# A nanobody against a Costars domain-containing protein

The surface this nanobody covers is a patch of strands and adjoining loops on a Costars domain-containing protein from Sar, where hydrophobic side chains lie among polar and charged ones. All structures and all gains or losses in binding here come from computation, and none has been checked by measurement.

Target: MQDKINDEIEELKKDIQRLGKKNTLGKFSVPFGQLFDDEKAQQYYEALVGTLKAAKKQGVVDFQGQILLKGQHDKIEIILNQE

Starting nanobody: DVQLVESGGGLVQAGGSLRVSCAASGRTSSTDIMGWFRQAPGKEREFVAAIIWGSGTTYYADSVKGRFTISRDSAKNTVYLQMNSLKPEDTAVYYCAAFGWSNINVANPGKELGYWGQGTQVTVSS

Predicted starting complex, target first:
Amino acid sequence: MQDKINDEIEELKKDIQRLGKKNTLGKFSVPFGQLFDDEKAQQYYEALVGTLKAAKKQGVVDFQGQILLKGQHDKIEIILNQE
Amino acid sequence: DVQLVESGGGLVQAGGSLRVSCAASGRTSSTDIMGWFRQAPGKEREFVAAIIWGSGTTYYADSVKGRFTISRDSAKNTVYLQMNSLKPEDTAVYYCAAFGWSNINVANPGKELGYWGQGTQVTVSS
């Protein structure tokens, strides 16, 4: 379980860099909805929001708030802090 | 409304240090991030450093990493920029900014959103 989540977190770094752009703070970031809707990401991650929360707890990503709901939070930026 | 007042600018020799401060009056949910931008003559305003108010997480432009440190004092509602190992290239007007998470992808932060201070001049002589 933990090894699978860590594998997904490493892939998440690649996907944020693939889909995102460097932001005003100098870090890659991508809107949550764009990451959620990405065809590769839909096929790869079992539960993307769970992976994002684990990555935030590890300091790998950051985003505002504690809840990510498709539709409501599509514009929340997922910031990649650790490449 | 949020008002930002910078202080601490001045003239310093290359290799020297300077600390600039930005006191904020009022903050809203749209001002979760505070930071510093700078503008040299004939150049666009550029990002220097930022701090996320709640978490204390910091961000730095590559050109200042290792030399500048941003910090905050929550009791005084103030952010600081400690600038060490200053170079002539650091000469600019330094602007304090307050903005939200929704503003981190704006293409031209000086035009588009947020609250700005009046600026404080930092001049680094050779």

Numbering runs sequentially along each chain, without an antibody scheme. Target residues are labelled as such, and all others belong to the binder. Each variant is compared with the parent sequence, the best design so far.

## CDR3 near target T24 and E77

The first variant combines I104K and P109H. I104 lies against target E77 and I79 and hydrogen-bonds through its backbone to target T24, which P109 only grazes. As long as this pair is included, the binder is predicted to fall far below the parent sequence. No reliable complex emerges. A charge beside target I79 may be costly, though either replacement could be responsible.

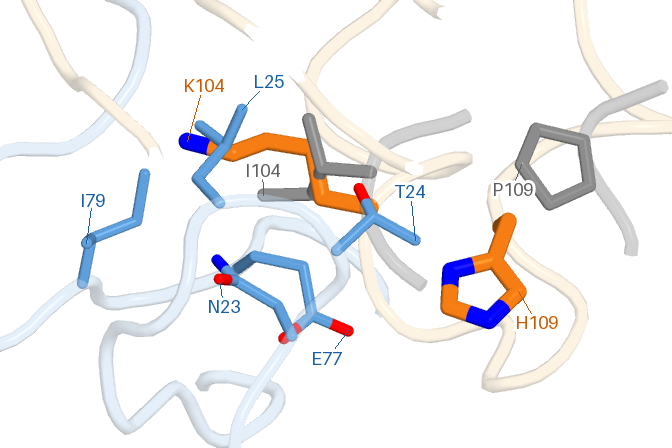
I104K and P109H near target T24, E77 and I79, with old side chains gray, new ones orange and target residues blue. Here and below, any dashes link polar atoms that lie close in one sampled model; the description keeps to bonds found in a majority of the models.

I104Q and P109Q replace the same two residues with neutral amides. The binder bearing them is predicted to underperform the parent sequence. Its placement is uncertain, but a loss of hydrophobic contact at 104 would fit both results.

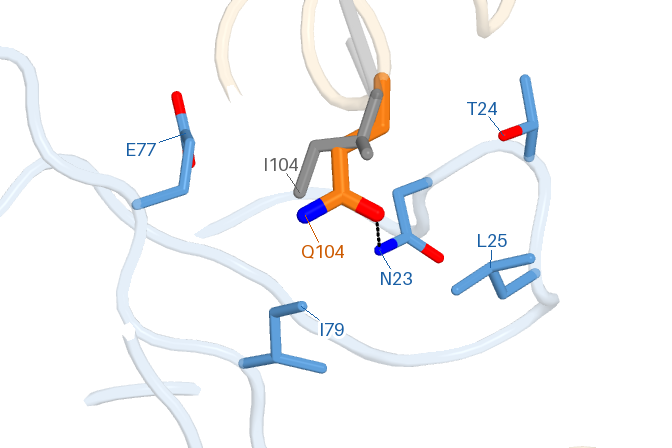
I104Q beside target T24, L25, E77 and I79.

Next come W101F, I104L and N105Q. W101 rests on target F63, Q64 and I79, I104 sits as before, and N105 hydrogen-bonds to target E77. This variant's engagement with the target likely intensifies, and it becomes the parent sequence.

F101 adds contact with target D62 and a backbone bond to target E77. L104 keeps the isoleucine's contacts and also reaches target N23 and L25, while Q105 bonds to target S29 and leans on target E77. Elsewhere, D32 meets target Q64, and K65 no longer sits near the like charge of target K27. The loop seems to fit more closely, but no single replacement can be credited.

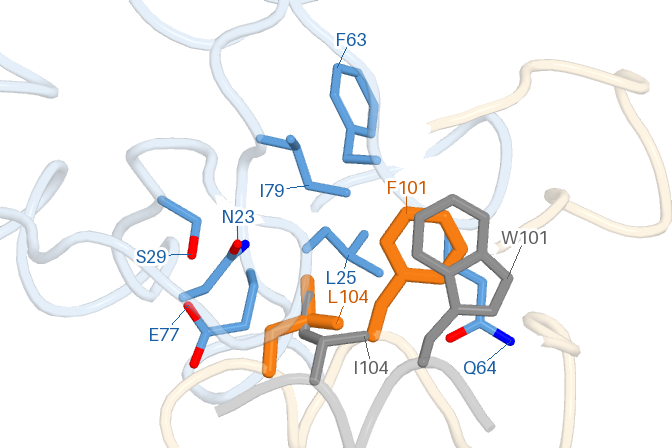
I104L and W101F among target N23, L25, F63, Q64, E77 and I79.

## The residues around target L25

S55P, F99I and N103S arrive together. F99 presses on target L25, while S55 in CDR2 and N103 only brush target D62 and T24, respectively. The computed verdict is sharply reduced binding. The model finds no dependable arrangement, and either the lost ring or a proline-constrained CDR2 could contribute.

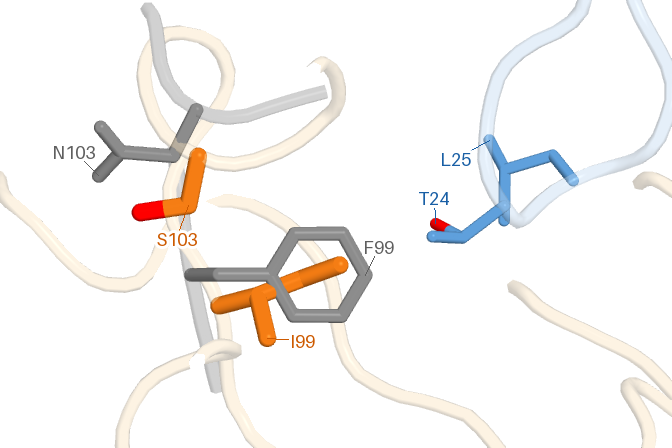
F99I and N103S near target T24 and L25.

Another variant carries D32N, Y59G and S102H. D32 in CDR1 hydrogen-bonds to target Q64, and S102 touches target K75. Y59 in CDR2 covers target L25, K27 and N81, bonding to the last. With these included, the binder is expected to trail the parent sequence badly. No convincing complex forms. Glycine strips away a broad contact surface, although the other replacements may share the blame.

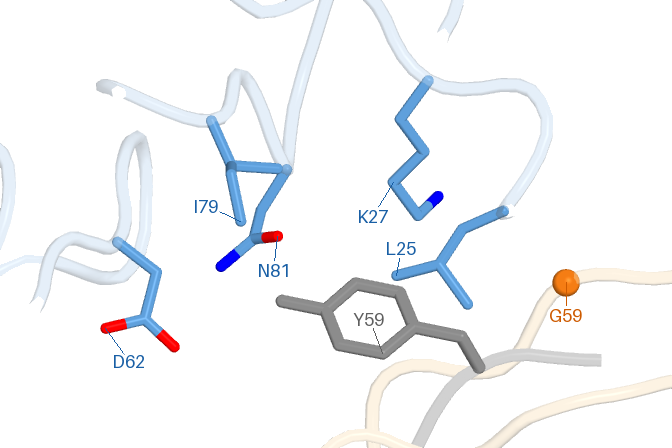
Y59G near target L25, K27 and N81.

Y59L changes that tyrosine alone, at its seat on target L25, K27 and N81. The binder bearing it is predicted to perform far worse than the parent sequence. Its position is unresolved. Leucine is hydrophobic but presumably cannot supply tyrosine's reach or hydrogen bond.

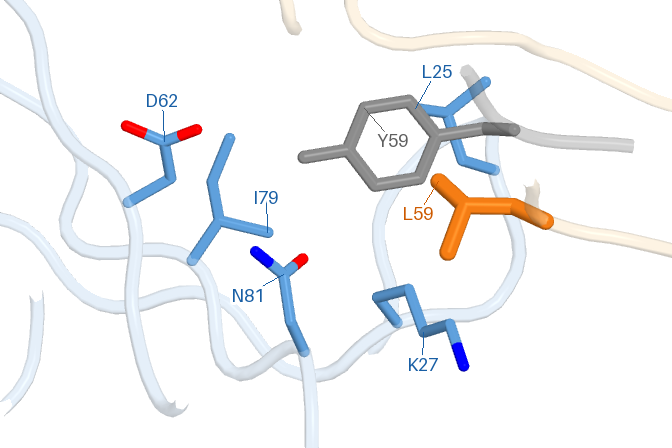
Y59L near target L25, K27 and N81.

F99Y adds a hydroxyl to the ring lying on target L25. This variant's engagement likely fades steeply. There is no trustworthy structure to inspect, but the site may lack room or a partner for a polar tip.

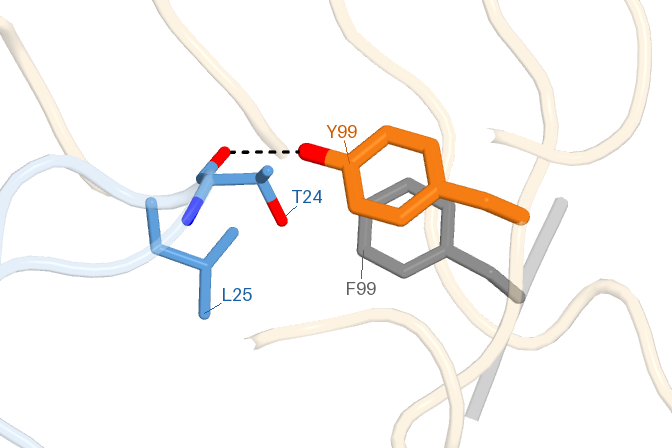
F99Y beside target T24 and L25.

## CDR3 and CDR2 near target D62 and E77

F101N replaces a ring that touches target D62, F63, Q64 and I79, at a position whose backbone bonds to target E77. The predicted verdict is improved binding, and N101 enters the parent sequence.

N101 contacts target Q64 and E77 and hydrogen-bonds to the latter's backbone. The gain comes even though D32 loses its bond to target Q64 and Q105 its contact with target E77. A small amide may suit this partly polar spot better than a ring.

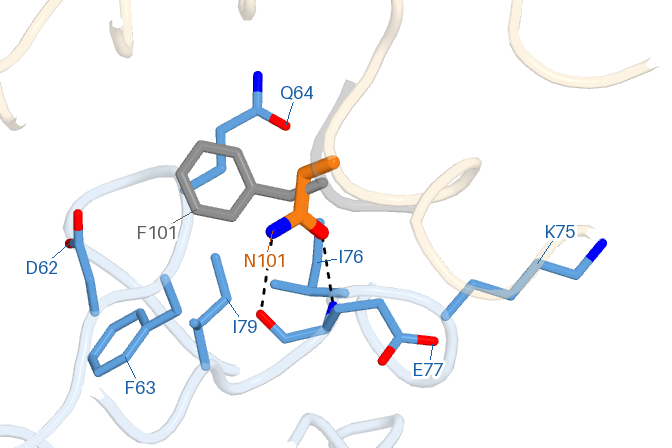
F101N among target D62, F63, Q64, E77 and I79.

I52V and G54S both alter CDR2, where I52 skims target D62 and G54 makes no lasting contact. As long as both are included, the binder is expected to outbind the parent sequence, so both are carried forward. Neither gains a contact, but nearby T57 now hydrogen-bonds to target D62. The pair may help indirectly by adjusting the loop.

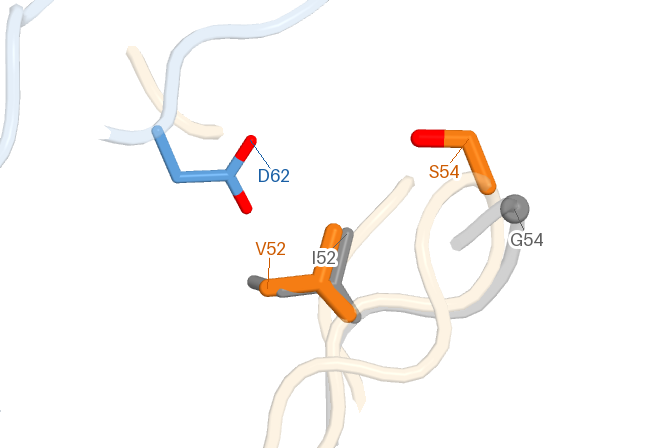
I52V and G54S near target D62.

S102V replaces a serine that now hydrogen-bonds to the backbone of target K75. The binder bearing it is predicted to underperform the parent sequence by a wide margin. No stable placement is found. Valine lacks the hydroxyl and may crowd this close approach to the target's backbone.

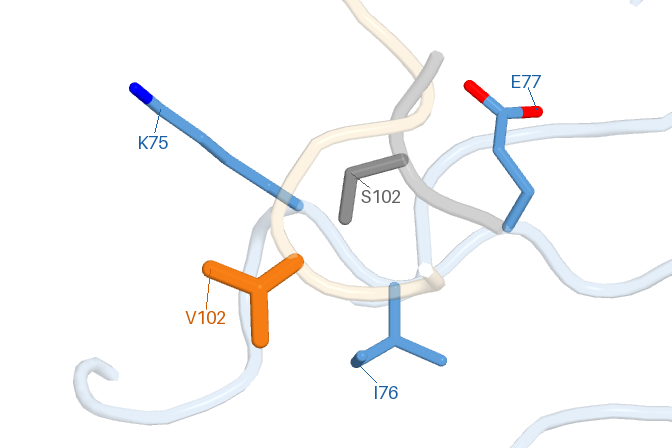
S102V laid onto the earlier pose, near target K75, I76 and E77.

A107K changes a CDR3 alanine with no consistent target contact. Engagement likely weakens greatly. The complex cannot be modelled with confidence, and the contacts do not explain why.

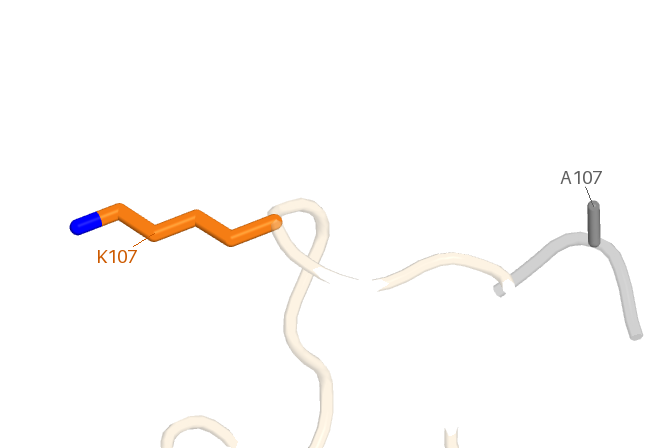
A107K laid onto the earlier pose, with no target residue close enough to draw.

Y59F removes only the hydroxyl from a tyrosine that touches target L25, K27, I79 and N81 and bonds to the last. The computed verdict is much reduced binding. The ring stays on target L25, K27 and I79 but loses target N81, and a new contact between N101 and target I76 does not compensate. The hydroxyl's bond therefore looks important, consistent with the glycine and leucine results.

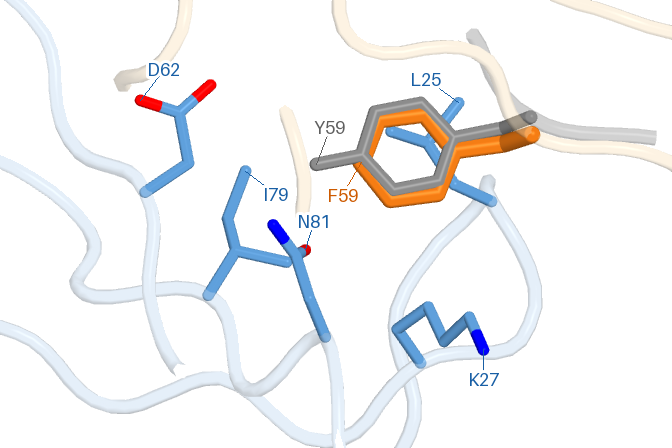
Y59F beside target L25, K27, I79 and N81.

T57K replaces the threonine bonded to target D62. With it included, the binder is predicted to lag far behind the parent sequence. No clear binding mode appears. Lysine could in principle pair with aspartate, but it may be too long for this spacing.

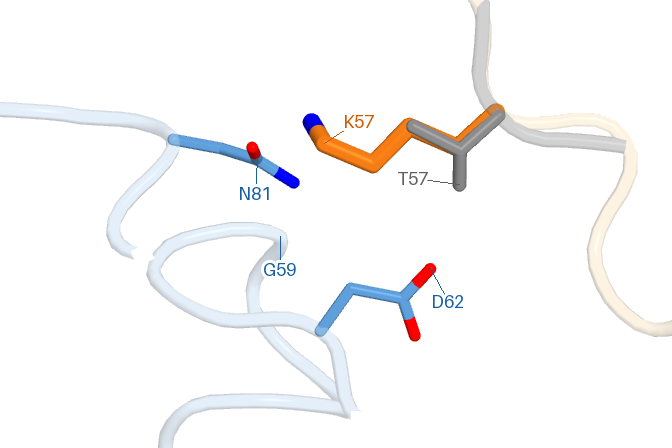
T57K laid onto the earlier pose, near target G59, D62 and N81.

## CDR3 and CDR1 near target T24 and Q64

F99V, N101R and Q105W come as a set. F99 rests on target L25, and N101 on target Q64 and E77. Q105 touches target K21 and N23 and hydrogen-bonds to target K21 and S29. The binder bearing them is expected to do far worse than the parent sequence. Its orientation is uncertain. Shrinking a hydrophobic contact and enlarging two amides could each disturb the fit.

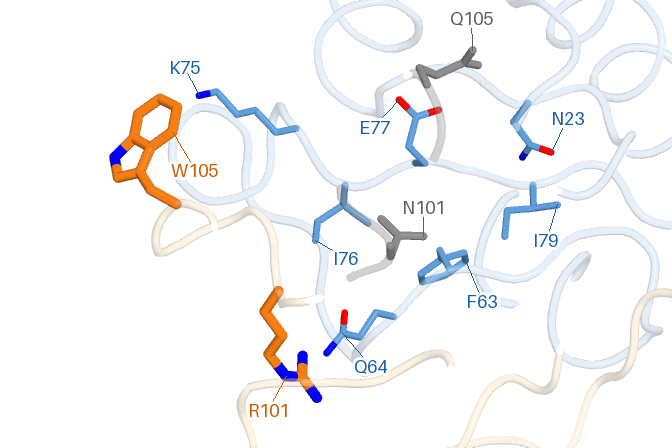
Q105W and N101R laid onto the earlier pose, near target N23, Q64 and E77.

L113K replaces a CDR3 leucine that only grazes target T24. This variant's engagement likely drops sharply, and no credible complex results. So light a contact hardly explains the loss, but leucine may help support the loop.

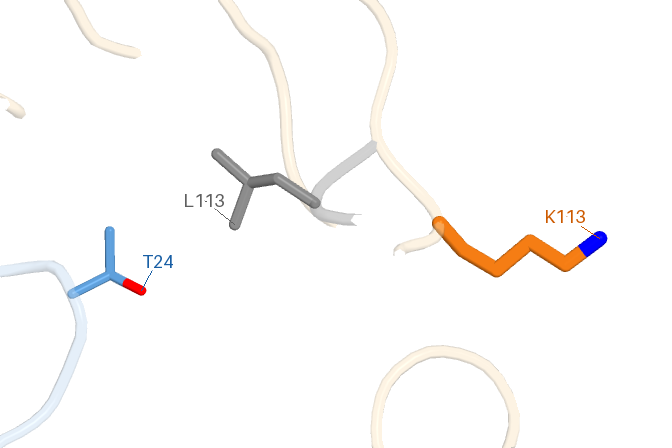
L113K laid onto the earlier pose, near target T24.

D32R reverses the charge of a residue lying against target Q64. The predicted verdict is greatly reduced binding. Without a dependable structure, arginine's bulk and charge both remain possible causes.

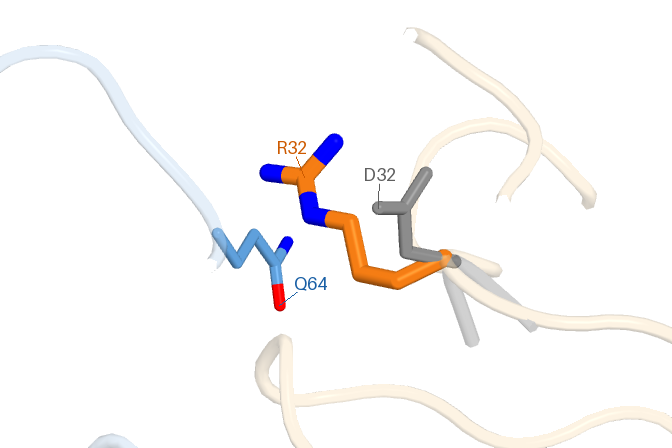
D32R laid onto the earlier pose, near target Q64.

N101F restores phenylalanine, now alongside V52 and S54, in place of the asparagine that contacts target Q64 and bonds to the backbone of target E77. As long as it is included, the binder is expected to fall well short of the parent sequence.

The ring returns to target D62, F63, Q64 and I79 but makes no bond to target E77. The bonds from T57 to target D62 and from Q105 to target K21 also disappear. Wider coverage here apparently does not repay the lost polar contacts.

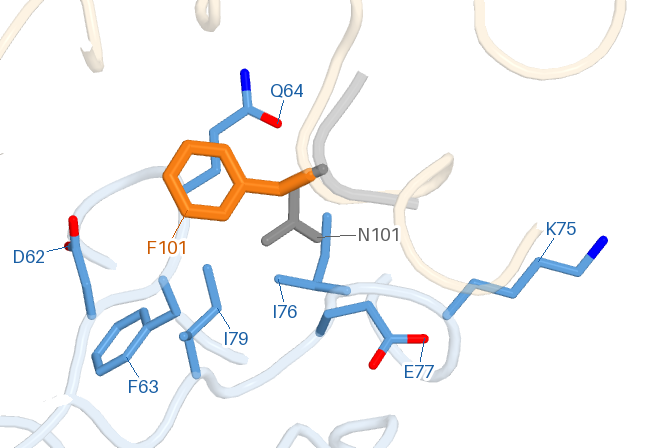
N101F among target D62, F63, Q64, E77 and I79.

S102V and A107K are now combined, replacing the serine bonded to target K75 and the alanine with no regular contact. The binder bearing both is predicted to rank far below the parent sequence. It too lacks a reliable placement, so neither replacement appears to rescue the other.

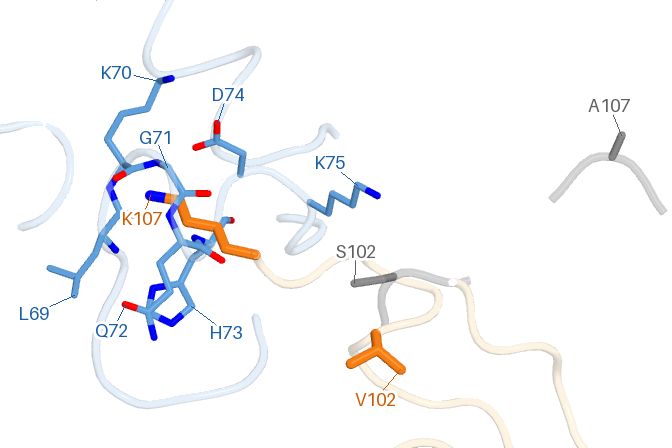
S102V and A107K laid onto the earlier pose, with target L69 through K75.

V52M, N101Y and L104V form another set. V52 brushes target D62, and N101 meets target Q64 and E77. L104 lies on target N23, L25, E77 and I79, with its backbone bonded to target T24. Engagement likely fades markedly, with no convincing complex. A ring at 101 or shorter reach at 104 could contribute, but the effects cannot be separated.

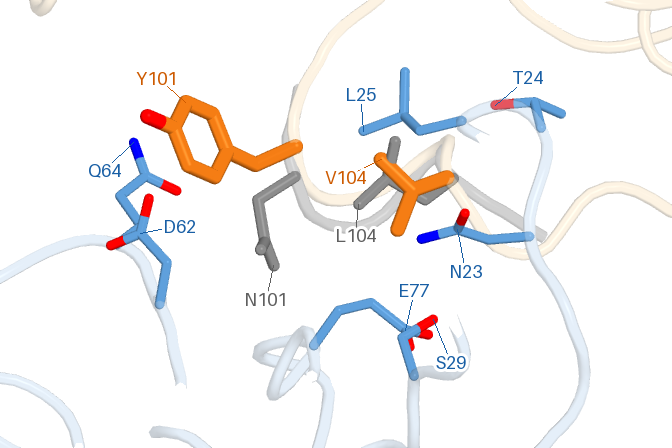
L104V and N101Y near target N23, T24, L25, Q64 and E77.

## The whole interface

The best design carries I52V, G54S, W101N, I104L and N105Q. It is predicted to bind far better than the starting nanobody, and its modelled interface is moderately confident.

Final nanobody: DVQLVESGGGLVQAGGSLRVSCAASGRTSSTDIMGWFRQAPGKEREFVAAIVWSSGTTYYADSVKGRFTISRDSAKNTVYLQMNSLKPEDTAVYYCAAFGNSNLQVANPGKELGYWGQGTQVTVSS

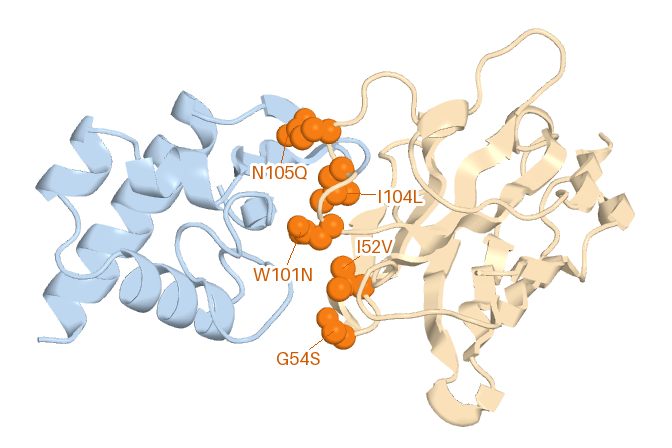
The final complex, with the target pale blue, the binder pale orange and side chains that differ from the start as orange spheres.

The predictions favor hydrophobic cover for target L25 and I79. Framework F47 and CDR3's F99 meet the leucine, while L104 and Y59 reach both. Framework F37 rests on target T24, which also bonds to the backbone of L104. Position 59 appears to need tyrosine's hydroxyl for target N81, whereas position 99 does better without one.

Around that core, the predictions favor modestly sized polar side chains: N101 for the backbone of target E77, S102 for the backbone of target K75, T57 for target D62 and D32 against target Q64. Q105, bonded to target K21 and S29, and the V52 and S54 pair are supported only in combination.

The modelled results argue against a ring in place of N101, valine at 102, and long positive side chains at 32, 57, 107 or 113, even where the original residue has little or no contact with the target.